Nanobody design against a Helicobacter pylori lipoprotein carrier

The target is the outer-membrane lipoprotein carrier protein of Helicobacter pylori.

Target sequence: KSPPTLSKEEEVLQHLQSFSAHFKQVLKNEKPLVYYGVLKAKAPNWALWVYEKPLKKEIYMNDKEVVIYEPNLFQATITPLKDKTDFFTILKRLKKQDDGSFKTTINKTTYRLVFKDGKPFSLEFKDGMNNLVTITFSQAEINPTIADEIFVFKPKDENIDIVRQ

Starting nanobody, numbered sequentially along the chain: DVQLVESGGGLVQPGGSLRLSCAASGFTFRRYSMGWFRQAPGKEREFIGAISASDGITYYAVSEKGRFTISRDNSKNTLYLQMNSLRPEDTAVYYCAARPGDLVPPFYFPKIYWGQGTLVTVSS

Modelled complex:
């Protein structure tokens, strides 16, 4: 392990096994787009993003694929997870900066994490259209117990289209 | 197979207007988000804007242009770009793009399907 003493925040990142938080996602553009939801993530690379407002959607991420379920469209899209760019992969690669923030670059995208009160607070990056995305966490829980089955997409309505890419 | 065919490009004088169309086939049009990009010579492909599948919300790039309007007609499987007050810097190949579902997953996008492009030349 690193010979220097780790900061409190570095210890959190190194030992993080699960994470739960409410989130606010802002996409900066001509008019900002704002989304709210709940994130649950579990090591090594599972994540479930549940968007609640303004539109409902669920994004299931695992080792093999991303499932994007959009009930208002009666559709689920399944696409390969080529680069394994998920919540935990980003967090595990972060390096502490002089200003106390944490950064990493994966596939030409730079992710910047800021801690508040010893917990992940905000995550910033530019999306594939070069727009700034800021995700702010609230009610964050470090290493909560999270059931494995929530990360498995189970369509409840047989009327949905499955689009596999 | 997904096919996107752009049309409506051409030569236009500065200050003029042009309407681009993109005819789509090979997918359930109303369930896909559609968008426009452009690429000027020697430049990277630039996002112009998109229109969401589920609620029709339009979303435009941060560039401060109120000159472009994106719309779609689901009965004709067609996406449109209305361009007004054109300037020479708008000269580019304009591309139609499509992807399943809505626009904004946090870390990953489904595959984007691309048209072949239509050239717009704004010349004085």
């Amino acid at each position: 392990k690193s010979p220097p003493t780790l900061s409190k925040e570095e210890e959190v990142l190194q030992h993080l096994q699960s994470f739960s938080a409410h989130f606010k996602q802002v996409l900066k553009n001509e008019k900002p787009l704002v989304y709210y939801g709940v994130l649950k993530a579990k090591a090594p690379n599972w994540a479930l993003w549940v968007y609640e407002k303004p539109l409902k959607k669920e994004i299931y991420m695992n080792d093999k694929e991303v499932v994007i379920y959009e009930p208002n469209l009666f559709q689920a899209t399944i696409t390969p997870l080529k680069d394994k760019t998920d919540f935990f992969t980003i967090l595990k690669r972060l390096k502490k900066q002089d200003d106390g923030s944490f950064k990493t670059t994966i596939n030409k995208t730079t992710y910047r994490l800021v801690f508040k009160d010893g917990k992940p607070f905000s995550l910033e990056f530019k999306d594939g259209m070069n727009n700034l995305v800021t995700i702010t966490f609230s009610q964050a829980e470090i290493n909560p117990t999270i059931a494995d089955e929530i990360f498995v997409f189970k369509p409840k309505d047989e009327n949905i289209d499955i689009v596999r890419q | 197979d997904v096919q996107l065919v752009e049309s409506g490009g051409g030569l236009v004088q500065p200050g003029g207007s042009l309407r681009l169309s993109c005819a789509a086939s090979g997918f359930t049009f109303r369930r896909y988000s559609m968008g426009w990009f452009r690429q000027a010579p020697g430049k990277e492909r630039e996002f112009i804007g998109a229109i969401s599948a589920s609620d029709g919300i339009t979303y435009y790039a941060v560039s401060e242009k109120g000159r472009f309007t994106i719309s779609r007609d689901n009965s004709k499987n067609t996406l449109y770009l209305q361009m007004n007050s054109l300037r020479p810097e708008d000269t580019a190949v304009y591309y139609c793009a499509a992807r399943p579902g809505d626009l904004v997953p946090p870390f990953y996008f489904p595959k984007i399907y691309w048209g072949q492009g239509t050239l717009v030349t704004v010349s004085s």

Every structure and binding effect described here comes from computation, not from measurement.

1. In the binder, CDR2 residue D55 grazes target L55, while CDR3 residue P100 rests against target T77 and Q165. What happens when D55G and P100L are made together? Prediction: The modelled interface holds about level, and the starting design remains the running best. The binder takes a different pose, with L100 against target I68 and T77 and no lasting partner for G55. The effects of the two changes cannot be separated.

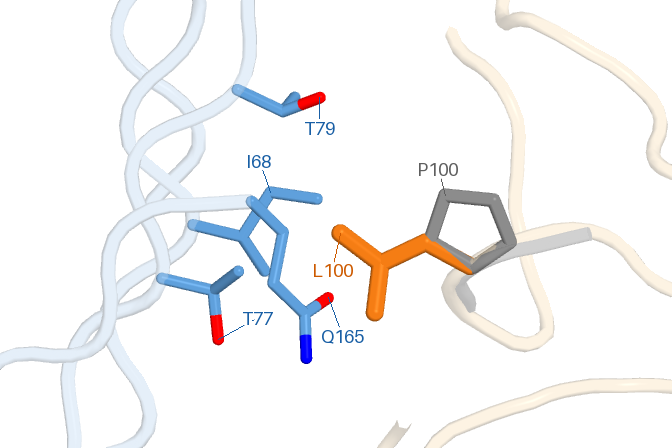
P100L is shown with target I68, T77, T79 and Q165, the old binder laid onto the new pose, with the old side chain gray, the new one orange and target residues blue. In every panel, a dashed line is a polar contact in that particular model; the description keeps to bonds found in a majority of the models.

2. Binder G101, in CDR3, only brushes target E70, L73 and Q75. What does giving it a side chain through G101H do? Prediction: There is little difference in how the modelled interface fares, so glycine stays. H101 lies against target I68 and hydrogen bonds to E70, but in a different pose. Its new contacts may simply make up for what the old arrangement offers.

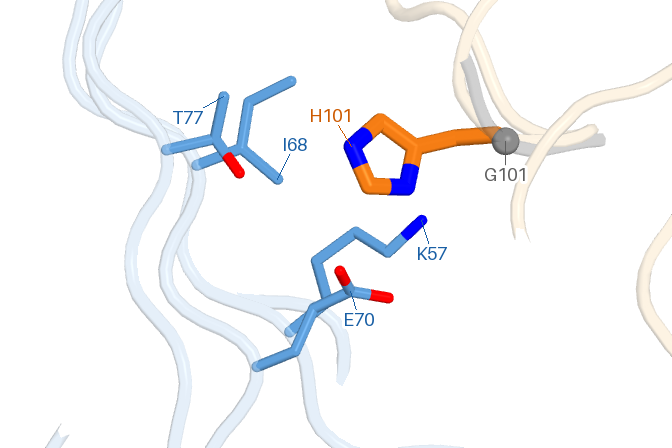
G101H appears with target K57, I68, E70 and T77, the old binder superimposed on the new pose.

3. In the binder's CDR1, R31 forms a salt bridge with target D161 and hydrogen bonds to the backbone of target L73. It also leans on target Q75 and bonds to it through its own backbone. How does R31I fare? Prediction: The modelled interface deteriorates. I31 touches target L73 and Q75, but the hydrogen bonds and salt bridge disappear and the pose shifts. Nonpolar contact seems a poor substitute for these polar links.

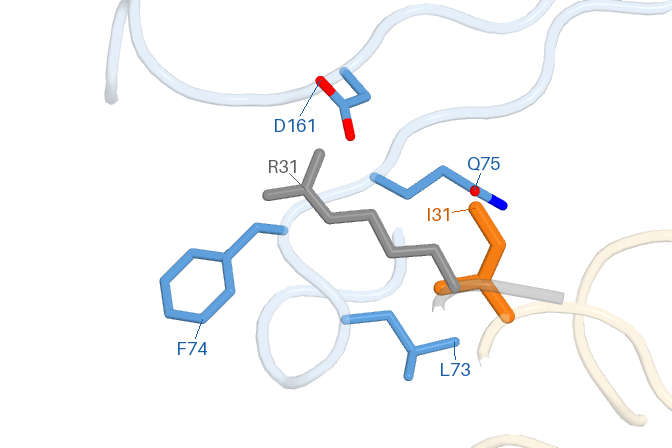
R31I is drawn beside target L73, F74, Q75 and D161.

4. Tyrosine has an aromatic ring and a hydroxyl group. What follows when R31Y replaces the binder arginine that engages target L73, Q75 and D161? Prediction: The modelled interface deteriorates sharply, and the mutant is dropped. No reliable pose emerges, so the tyrosine's contacts cannot be read. Loss of the positive charge and an awkward fit for the ring are possible causes.

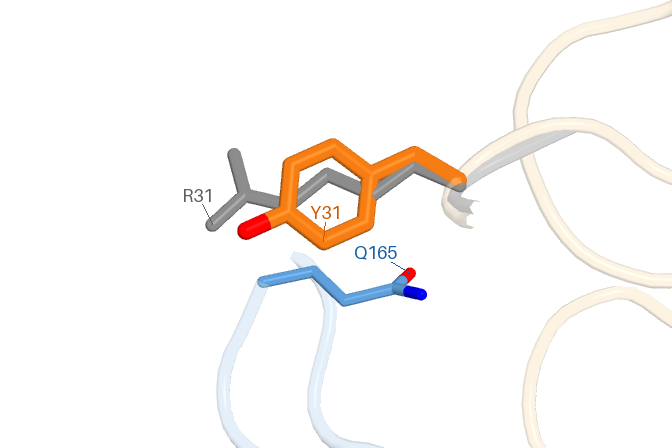
R31Y is shown with target Q165, the old binder overlaid on the new pose.

5. Binder V104, in CDR3, sits against target Y35. What comes of the longer, polar side chain of V104Q? Prediction: The modelled interface is about as good as before, and valine is retained. Q104 touches target L27 and makes a backbone hydrogen bond to Q25. Elsewhere, binder P106 leaves target I59 and binder P110 leaves target I68, so gains and losses may cancel.

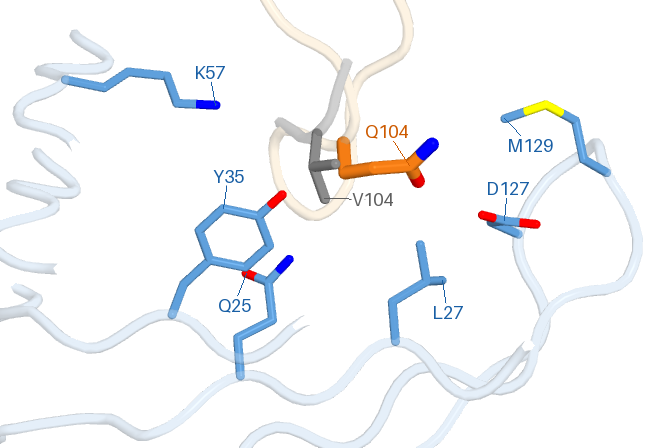
V104Q is seen among target Q25, L27, Y35, K57, D127 and M129.

6. Suppose the same binder valine, still against target Y35, becomes aromatic instead. Where does V104Y lead? Prediction: The modelled interface improves, and this mutant becomes the running best. Y104 meets target M129, and binder Y108 gains contact with target M61, although binder P106 parts from target I59. Aromatic rings pair well with methionine, which may explain why tyrosine helps where glutamine makes little difference.

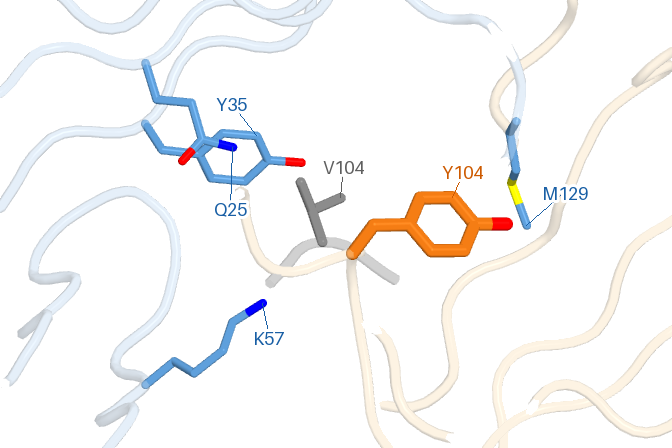
V104Y is drawn with target Q25, Y35, K57 and M129.

7. Binder K111, in CDR3, hydrogen bonds through its backbone to target Q165. What is the effect of reversing its charge with K111E? Prediction: The reversal makes the modelled interface deteriorate, so lysine stays. The backbone bond survives, but the pose shifts and binder F107 loses target W49, I90 and F125. The local contact does not explain the result; the cost may lie in that lost hydrophobic packing.

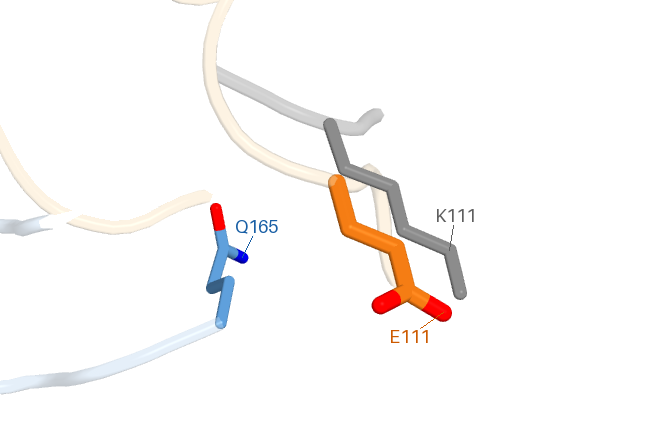
K111E appears beside target Q165.

8. The running best still has R31, bonded to target L73, Q75 and D161. Leucine branches farther from the backbone than isoleucine, so how does R31L compare with the running best? Prediction: This mutant's modelled interface deteriorates. L31 contacts target L73 and Q75 without the hydrogen bonds or salt bridge, and binder A53 and S54 come away from target L73. That both aliphatic shapes fall short suggests that the missing polar chemistry matters more than the branching.

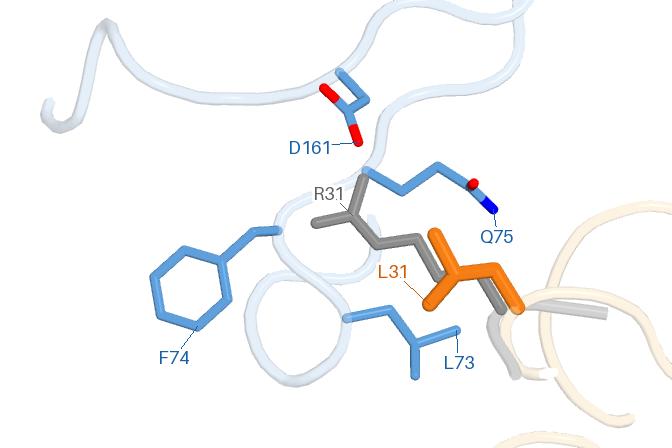
R31L is shown with target L73, F74, Q75 and D161.

9. Lysine carries a positive charge on a smaller end group than arginine. What happens with R31K, at the binder position linked to target L73, Q75 and D161? Prediction: Here the modelled interface improves, and R31K joins V104Y in the running best. K31 preserves the salt bridge and arginine's other contacts, and adds a hydrogen bond to the backbone of target F74. Its compact ammonium group probably fits more neatly between the backbone carbonyls and the acidic side chain.

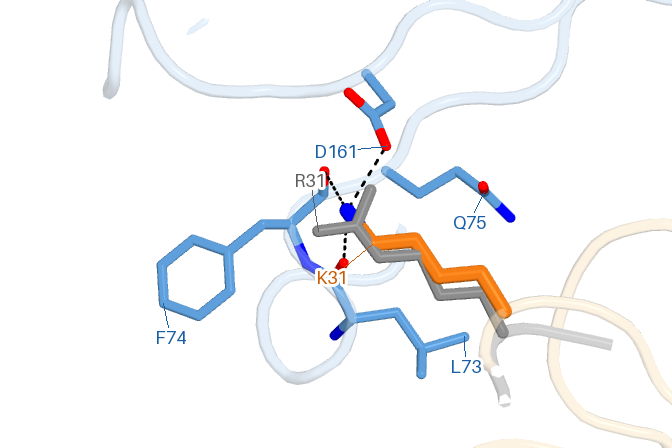
R31K is pictured among target L73, F74, Q75 and D161.

10. At the end of the binder's CDR3, Y113 makes only glancing contact with target Q165. Does Y113L matter? Prediction: The modelled interface neither clearly improves nor deteriorates, and the change is not kept. L113 has no persistent target contact, while binder P106 picks up target W49 and Y51 and binder F107 loses target I135. The tyrosine appears to contribute little in this design.

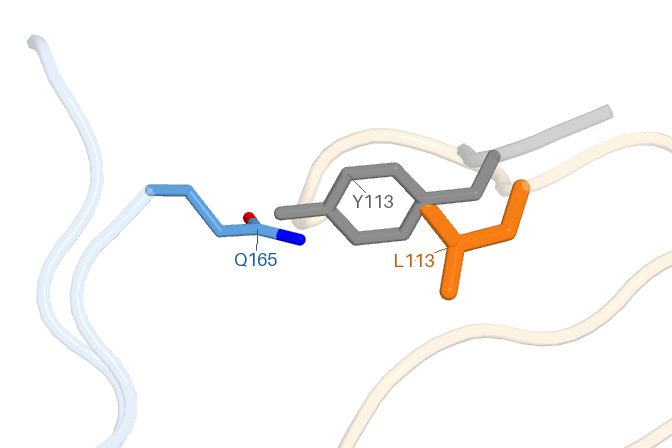
Y113L is drawn with target Q165.

11. In the binder's CDR3, F107 nestles against target W49, F125 and I135, while F109 touches target D127. What do F107I and F109Y do together? Prediction: With this pair the modelled interface improves, and both changes enter the running best. I107 keeps target W49 and F125 and trades I135 for I59. Y109 stays against target D127, now hydrogen bonds to it, and also reaches M129. The hydroxyl plausibly suits the acidic partner, and isoleucine may fit the hydrophobic patch well, but neither change can be credited alone.

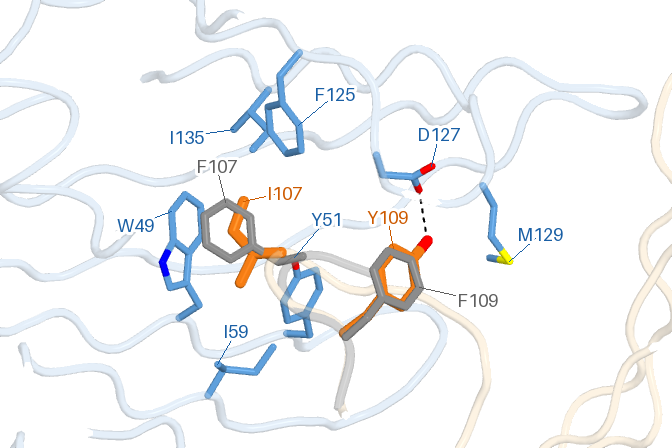
F107I and F109Y are shown with target W49, Y51, I59, F125, D127, M129 and I135.

12. Binder Y109 now bonds to target D127 and lies against both it and M129. What results from the small, branched side chain of Y109V? Prediction: Relative to the running best, the modelled interface deteriorates. V109 has no stable hold on the target, and binder Y104 loses target L33 and Y35 while taking up a hydrogen bond to D127. Valine is probably too short to span the gap, and it lacks a hydroxyl.

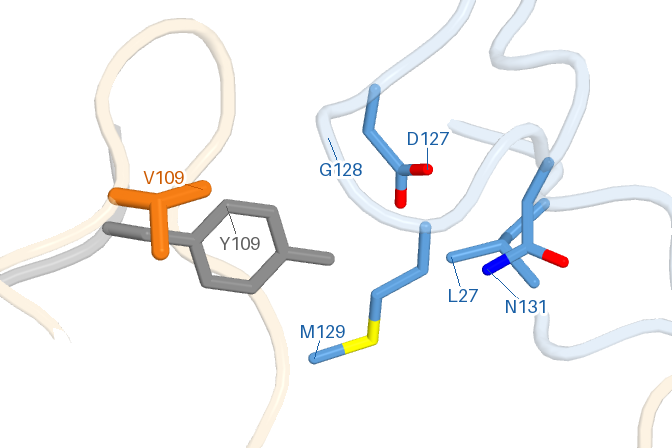
Y109V appears with target L27, D127, G128, M129 and N131.

13. Threonine is about valine's size and carries a hydroxyl. How does the binder fare when Y109T replaces the tyrosine that meets target D127 and M129? Prediction: Again the modelled interface deteriorates, leaving Y109 in place. T109 merely skims target I68, and neighbouring binder Y108 loses target V66 and T79. A hydroxyl alone seems insufficient without the reach and packing surface of the ring.

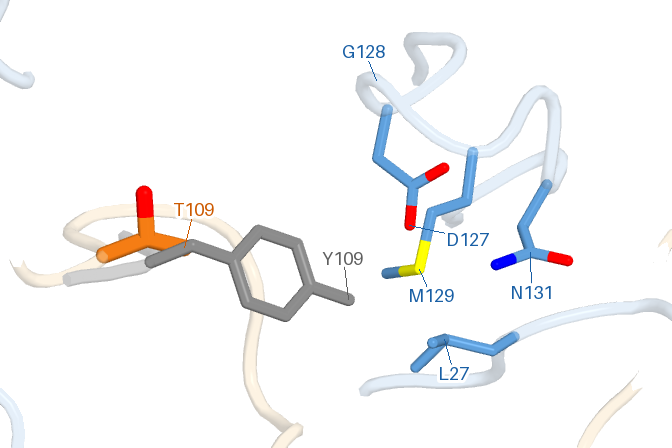
Y109T is pictured with target L27, D127, G128, M129 and N131.

14. Binder G101 remains in faint contact with target E70, L73 and Q75. What does adding an amide side chain with G101N bring? Prediction: The modelled interface deteriorates severely, and the running best keeps its glycine. N101 touches target I68 and hydrogen bonds to E70, but the pose shifts, binder D102 loses its backbone bond to target E70, and binder P100 leaves target V163. Asparagine may disturb the loop's fit. Histidine makes similar contacts at no clear cost in the starting design, however, so these contacts do not explain the size of the loss or prove that glycine is required.

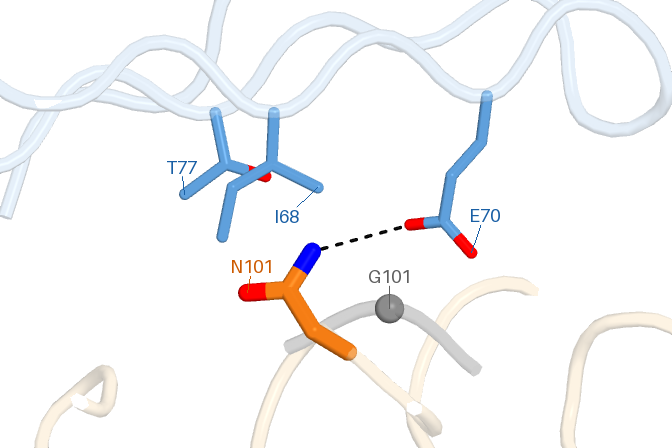
G101N is shown with target I68, E70 and T77, the old binder laid onto the new pose.

The best design overall carries R31K, V104Y, F107I and F109Y. Its modelled interface improves greatly on that of the starting nanobody and is predicted with confidence.

Final sequence: DVQLVESGGGLVQPGGSLRLSCAASGFTFRKYSMGWFRQAPGKEREFIGAISASDGITYYAVSEKGRFTISRDNSKNTLYLQMNSLRPEDTAVYYCAARPGDLYPPIYYPKIYWGQGTLVTVSS

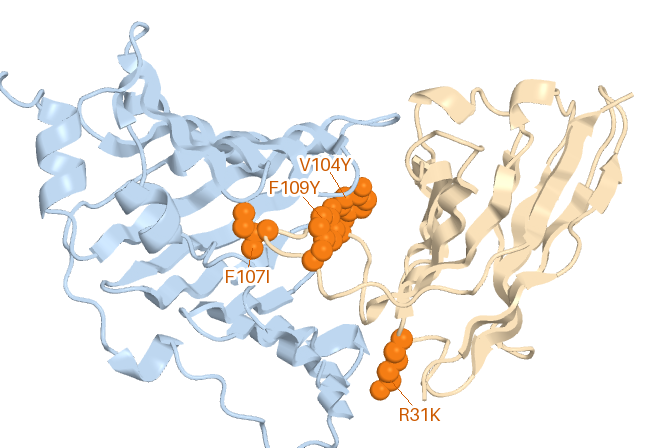
The whole final complex shows the target in pale blue and the binder in pale orange, with side chains that differ from the start as orange spheres.

What, then, does this target want from a binder? In CDR1, the predictions favor a positive charge at position 31, with lysine ahead of arginine, to pair with target D161 and bond to the backbone of target L73 and F74. In CDR3 they favor tyrosine at 104, which in the final design lies against target L27, L33, Y35 and M129 and hydrogen bonds to N131. They also favor tyrosine at 109, reaching target D127 and M129, together with a hydrophobic residue at 107 against target W49, I59 and F125, although isoleucine there is never tested alone. Binder Y108 extends the modelled interface across target M61, V66, T79 and L81, but no mutant probes its importance.

The predictions argue against uncharged replacements at binder position 31, short side chains at 109, glutamate at 111 and asparagine at 101. A new hydrogen bond is no guarantee of a predicted gain: the changes that are kept gain contacts while leaving the binder's overall pose in place.